# Fitting a minibinder to a CheY-like chemotaxis protein

The target is a CheY-like chemotaxis protein from Alphaproteobacteria: MLIIEDEPRIALMIQDALEEVGATSFSFALTENEAVQMAEVQRPAVISADVQLLEGTGPAAVERIYAALGRIPAMFVTGNPDMCEPSYGCEILEKPVTLHQIQAAFERIAPAEVLQAIFKAASGPA

The starting design is a 65-residue minibinder: NPLSPKTQIMVNFFKKVIPTVVKEIVTGENLDDAEWMIKRVLRSEEYRKLLPLALEALIEDAKNQ

Computed backbone of the complex, before any changes:
Amino acid sequence: MLIIEDEPRIALMIQDALEEVGATSFSFALTENEAVQMAEVQRPAVISADVQLLEGTGPAAVERIYAALGRIPAMFVTGNPDMCEPSYGCEILEKPVTLHQIQAAFERIAPAEVLQAIFKAASGPA
Amino acid sequence: NPLSPKTQIMVNFFKKVIPTVVKEIVTGENLDDAEWMIKRVLRSEEYRKLLPLALEALIEDAKNQ
Repeated sequence: MLIIEDEPRIALMIQDALEEVGATSFSFALTENEAVQMAEVQRPAVISADVQLLEGTGPAAVERIYAALGRIPAMFVTGNPDMCEPSYGCEILEKPVTLHQIQAAFERIAPAEVLQAIFKAASGPA
Repeated sequence: NPLSPKTQIMVNFFKKVIPTVVKEIVTGENLDDAEWMIKRVLRSEEYRKLLPLALEALIEDAKNQ
């Protein structure tokens, strides 16, 4: 999973929320350019992106990732929902977000094979 | 070995984490967030390995100012 966020506490909070529901393999990017580079090195199964970054934007990063790698499920976390025009298949979460909002959005957008892998891991011995 | 592109981008993230925590400690603002972030980072073996690299990079940046 790739978290595109230039506020470290929010990025770590998103990771923590998604680890609670069994997601693994997290990468971070502070900028639009780093997000594209990270995705090309290791294609993420799911993207979480802040809309506004100090260097670039989340939507621009996701659009460039889509051009290079094809569509990947994405959620956008934003303090400025007015600056975001939703694309098909994307979730938009307005800050401040709760852990449950992040988890619910992930469960709605994550590929079935990702959710099945999480379920198999959770249904093993306690 | 030189740092892989993935590792360098992760180091850049932690180069932001460290000053954020230090600022919160110095100002006394958001101390619960600073404590939480430190504990979260130290809990991960992967992130513990990235912290020394991030600190070295921050020191190198300061030397080049």

The site centres on a target helix bearing Pro8, Arg9, Leu12, Gln15, Asp16 and Glu19. Beside it lie a strand with Ser27 and Phe28 and another helix with Glu34 and Met38. The binder's first helix reaches across all three elements, its second lies against the Leu12 helix, and its third contributes Tyr47.

All structures and binding outcomes here come from computation, and none has been measured. Each candidate makes one edit to the binder and is compared with the reference, the best design so far.

## The methionines of helices 1 and 2

Is p.Met37Trp, in helix 2, a gain, a loss or neutral for binding? It is a large predicted loss. Met37 nestles against the target's Pro8, Arg9 and Leu12, whereas the tryptophan candidate has no reliably modelled binding position. A rigid double ring probably cannot fit where a slender, flexible chain does.

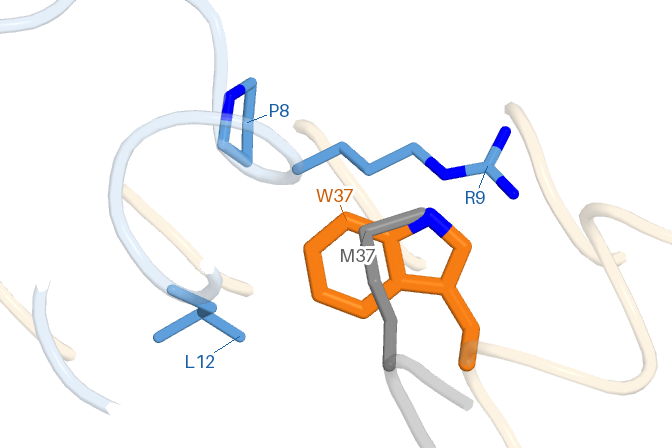
The binder's p.Met37Trp beside target Pro8, Arg9 and Leu12, with the old side chain gray, the new one orange and target residues blue. Only one of the repeated predictions is pictured each time, with dashes for its possible hydrogen bonds; a bond that most other predictions lack is treated as absent in the text.

How does binding respond to p.Met10Leu, in helix 1? Predicted binding is impaired. Methionine spans the target's Ser27, Phe28 and Met38, but leucine keeps only Phe28, and the binder's Phe13 also loses touch with target Leu30. Leucine is similarly greasy, so its shorter, branched shape is the likely problem.

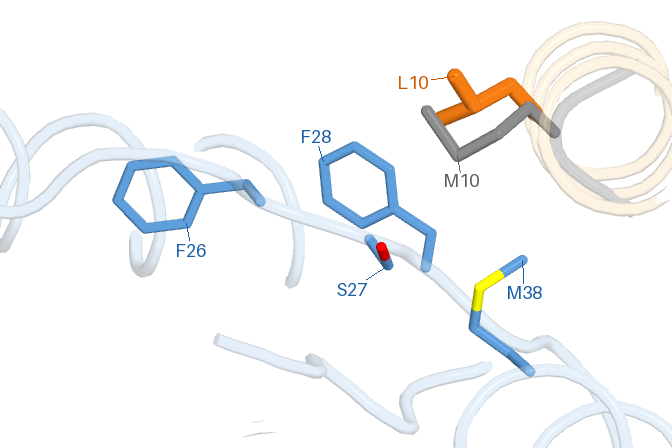
The edit p.Met10Leu near target Phe26, Ser27, Phe28 and Met38.

## Along helix 2

How does p.Arg43Tyr compare with the reference in affinity? It is predicted to fall short. Arg43 forms a salt bridge with target Asp16, while tyrosine finds no lasting partner. The binder's Arg40 loses its own bridge to Asp16 too. New packing by binder Lys16 on target Asp6, and Arg40 on target Gln15, apparently does not compensate.

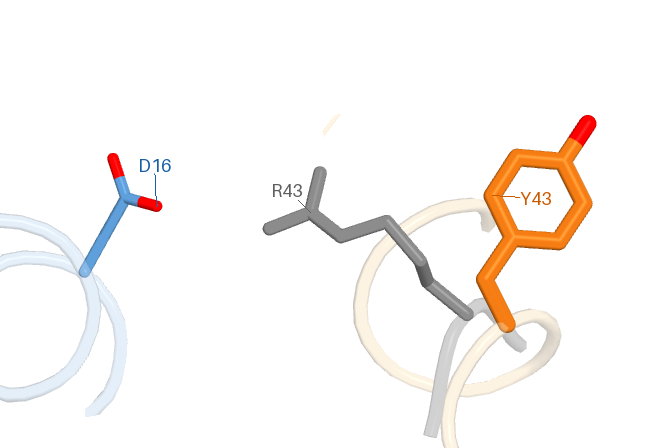
The edit p.Arg43Tyr with target Asp16.

Is p.Arg40Leu likely to gain or lose affinity? Likely neither, as predicted affinity holds. Salt bridges to the target's Asp16 and Glu19 give way to packing on Leu12, Gln15 and Asp16. Nearby, binder Val17 reaches Leu12, Trp36 hydrogen-bonds to Asp16, and Arg43 pairs with Glu19. The trade seems even, and the reference keeps arginine.

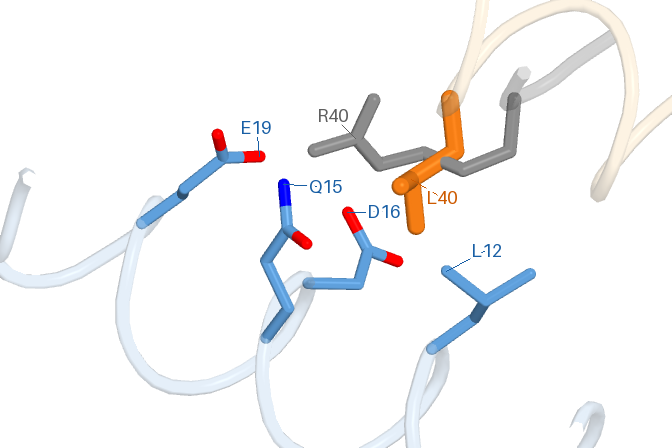
The edit p.Arg40Leu among target Leu12, Gln15, Asp16 and Glu19.

Does p.Met37Phe help or harm binding? It harms it badly in the prediction. Methionine's fit against target Pro8, Arg9 and Leu12 is again replaced by a complex too uncertain to interpret. Even a single ring appears too bulky or stiff here.

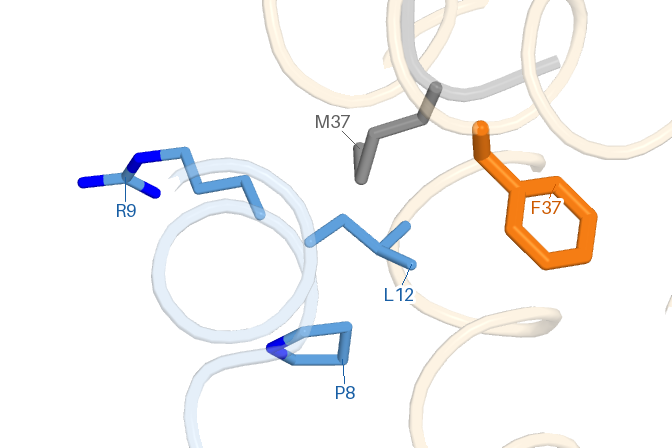
The edit p.Met37Phe, overlaid on the reference's pose, by target Pro8, Arg9 and Leu12.

What does p.Arg40Lys do to binding strength? Computed strength is essentially unaffected. Lysine retains the bridges to target Asp16 and Glu19 and adds packing on Leu12, Gln15 and Asp16, while binder Arg43 loses its bridge to Asp16. These changes may cancel, and the edit is not kept.

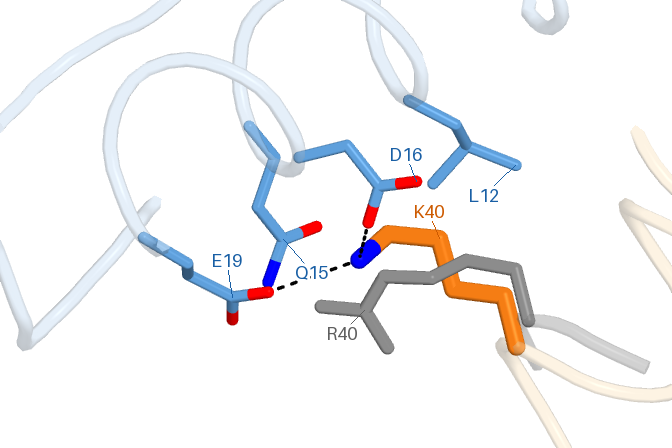
The edit p.Arg40Lys facing target Leu12, Gln15, Asp16 and Glu19.

Does p.Arg40Phe count as a gain, a loss or neutral? It is a predicted gain, and this candidate becomes the reference. The ring lies across the target's Leu12, Gln15 and Asp16, although the salt bridges from both position 40 and binder Arg43 disappear. Leucine and lysine touch the same residues without benefit, so the advantage may come from a broad, flat ring covering that surface more fully.

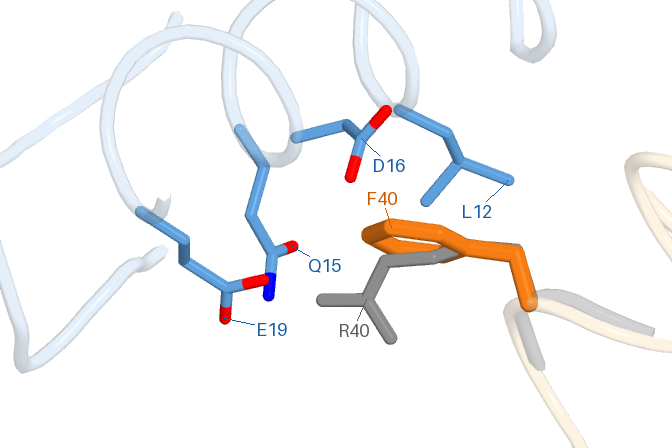
The edit p.Arg40Phe alongside target Leu12, Gln15, Asp16 and Glu19.

## Facing the target's strand and Leu12

What becomes of binding with p.Met10Val? Modelled binding is severely impaired. Methionine reaches target Ser27, Phe28 and Met38, but with valine the binder has no dependable placement. Valine is shorter than leucine and less comfortable in a helix, which fits the idea that this position needs a long, unbranched chain.

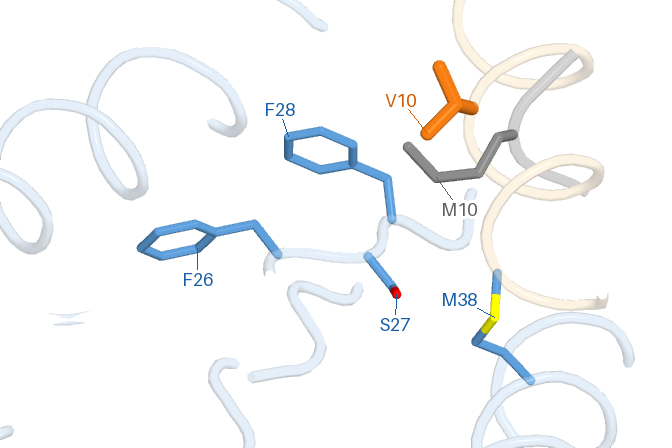
The edit p.Met10Val, superimposed on the reference's pose, near target Phe26, Ser27, Phe28 and Met38.

Where does p.Val41Ser, in helix 2, stand against the reference? Its predicted affinity falls far short. Both valine and serine only graze target Leu12, and binder Arg43 even gains a bridge to Glu19, so the contacts do not explain the drop. Valine may support the binder's own hydrophobic packing in a way that small, polar serine cannot.

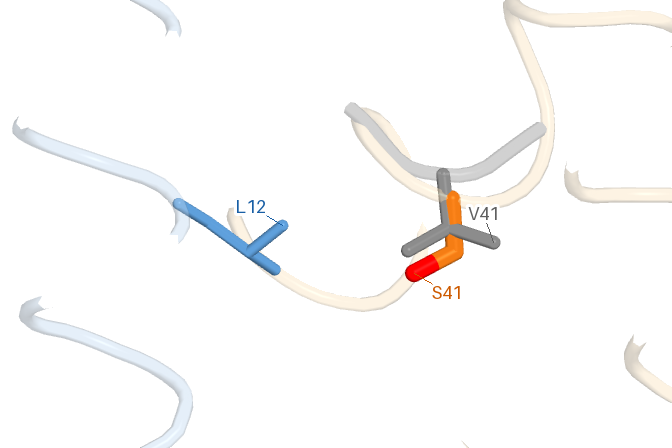
The edit p.Val41Ser next to target Leu12.

## The N-terminus and helix 1

Should p.Asn1Pro raise or lower affinity? Probably neither, with predicted affinity about level. Neither residue engages the target from this loop at the start of the chain, and the reference keeps asparagine.

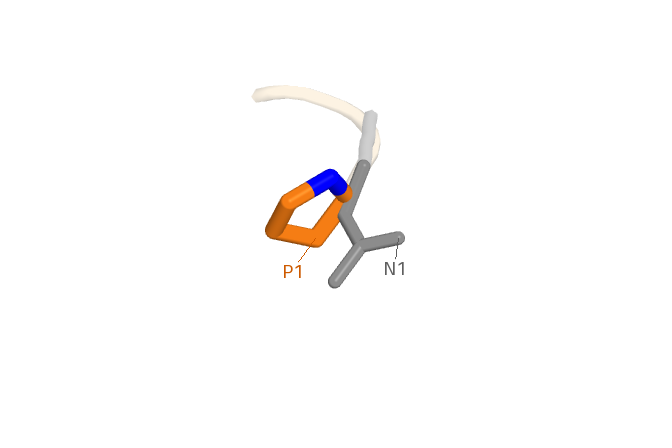
The edit p.Asn1Pro, with no target residue near enough to draw.

Is p.Val17Phe a help or a hindrance? It is predicted to help, and joins Phe40 in a new reference. Valine touches only target Pro8, while phenylalanine extends to Leu12 as well, and binder Val41 now settles against Leu12 too. Binder Asp33 loses its salt bridge to target Arg9, but fuller burial of this nonpolar patch plausibly outweighs that.

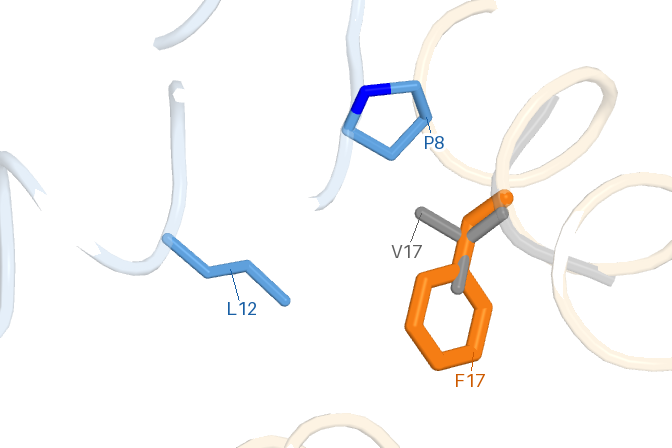
The edit p.Val17Phe against target Pro8 and Leu12.

What impact does p.Gln8Ala have on binding strength? The prediction shows essentially none. Alanine suits a helix, but neither it nor glutamine makes a sustained contact with the target here. Glutamine stays.

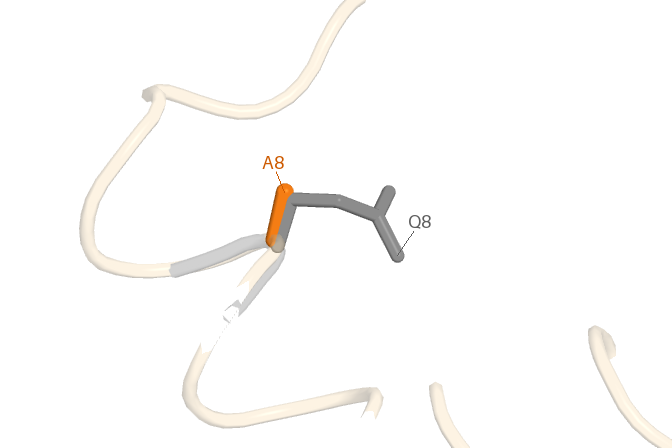
The edit p.Gln8Ala, with no target residue close enough to show.

Gain, loss or neutral: which describes p.Lys16Arg? Neutral, by prediction. Both side chains hydrogen-bond to the backbone of target Asp6 and rest on Pro8 and Leu30. Arginine adds packing on Asp6 without evident benefit, so either long, basic residue seems to serve, and lysine remains.

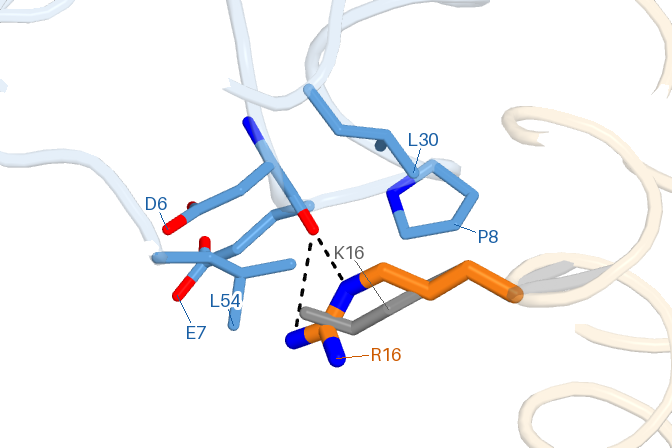
The edit p.Lys16Arg near target Asp6, Glu7, Pro8, Leu30 and Leu54.

How would you characterise binding after p.Val26Arg? Predicted binding is unchanged. Neither residue holds a contact with the target from this far end of helix 1. The bridge between binder Asp33 and target Arg9 returns without a clear payoff, and the edit is not adopted.

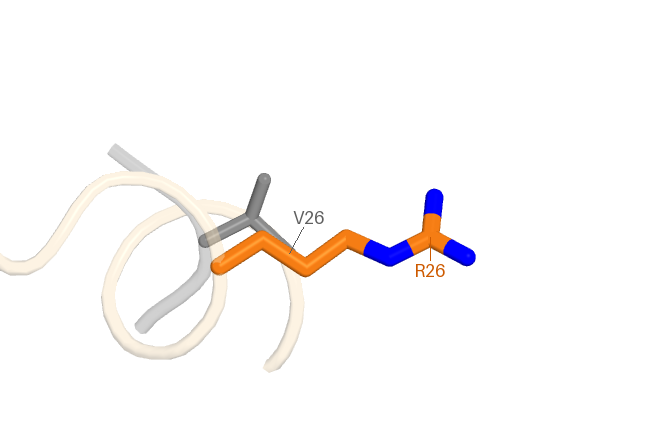
The edit p.Val26Arg, with no target residue within drawing range.

## Helix 2 and the target's charged residues

How does p.Phe40Lys measure up to the reference? Its computed affinity falls short. Like phenylalanine, lysine lies on target Leu12, Gln15 and Asp16, and it restores salt bridges to Asp16 and Glu19. However, binder Val41 loses its packing on Leu12. Ion pairs exposed to water often contribute little, and here they seem worth less than the ring's coverage.

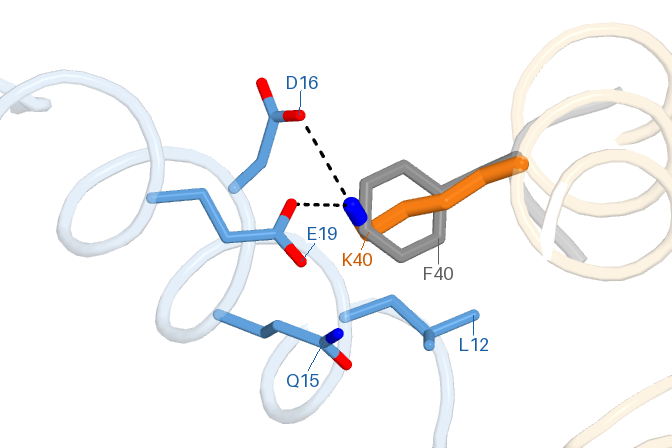
The edit p.Phe40Lys beside target Leu12, Gln15, Asp16 and Glu19.

Is affinity likely to rise or fall with p.Asp33Glu? It is predicted to fall sharply. Asp33 rests against target Arg9 in the reference, whereas the glutamate candidate yields no trustworthy bound arrangement. The charge is the same, so the extra length may be at fault, though the contacts cannot show why.

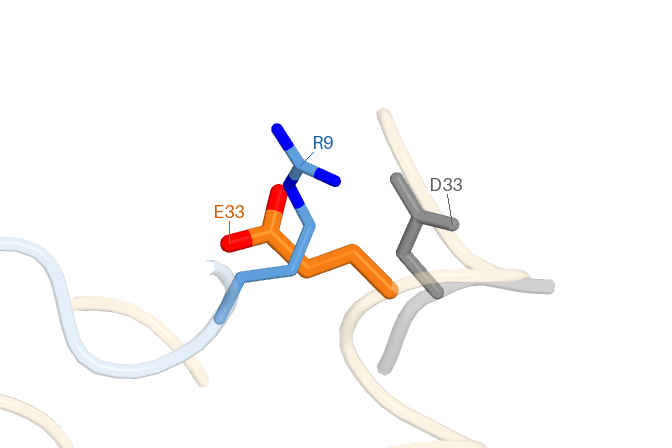
The edit p.Asp33Glu, placed on the reference's pose, with target Arg9.

## The whole interface

The best design carries p.Val17Phe + p.Arg40Phe. Its predicted binding is far better than the starting design's, and its interface is modelled with confidence.

Its sequence is: NPLSPKTQIMVNFFKKFIPTVVKEIVTGENLDDAEWMIKFVLRSEEYRKLLPLALEALIEDAKNQ

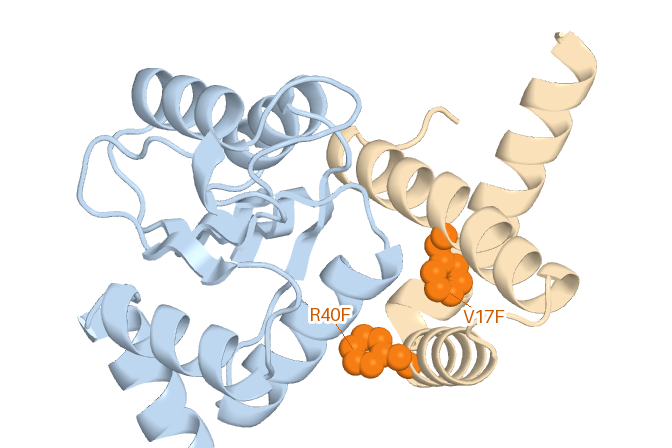
The final complex, with the target pale blue, the binder pale orange and the side chains that differ from the start as orange spheres.

The predictions favor a binder that surrounds the target's Pro8 and Leu12 with well-fitted hydrophobic side chains. Phenylalanine is preferred at binder position 17, and at position 40 it beats both leucine and the basic residues that pair with target Asp16 and Glu19. Binder Phe13, Trp36, Met37 and Val41 complete the cover over Leu12, while Met10 reaches toward target Phe28 and Met38.

Around this core, the predictions accept lysine or arginine at binder position 16 and favor keeping Asp33 and Arg43. Binder Lys6, Asn12 and Tyr47 hydrogen-bond to target Gln42, Glu34 and Gln15, respectively, and Ile9 sits against the Met38 helix. These four, like Phe13 and Trp36, are never varied, so their preferences remain open.

The edits to avoid, by the same predictions, are aromatic rings at binder position 37, shorter branched chains at 10, serine at 41, tyrosine at 43 and glutamate at 33. Those tried away from the interface, at positions 1, 8 and 26, make little difference.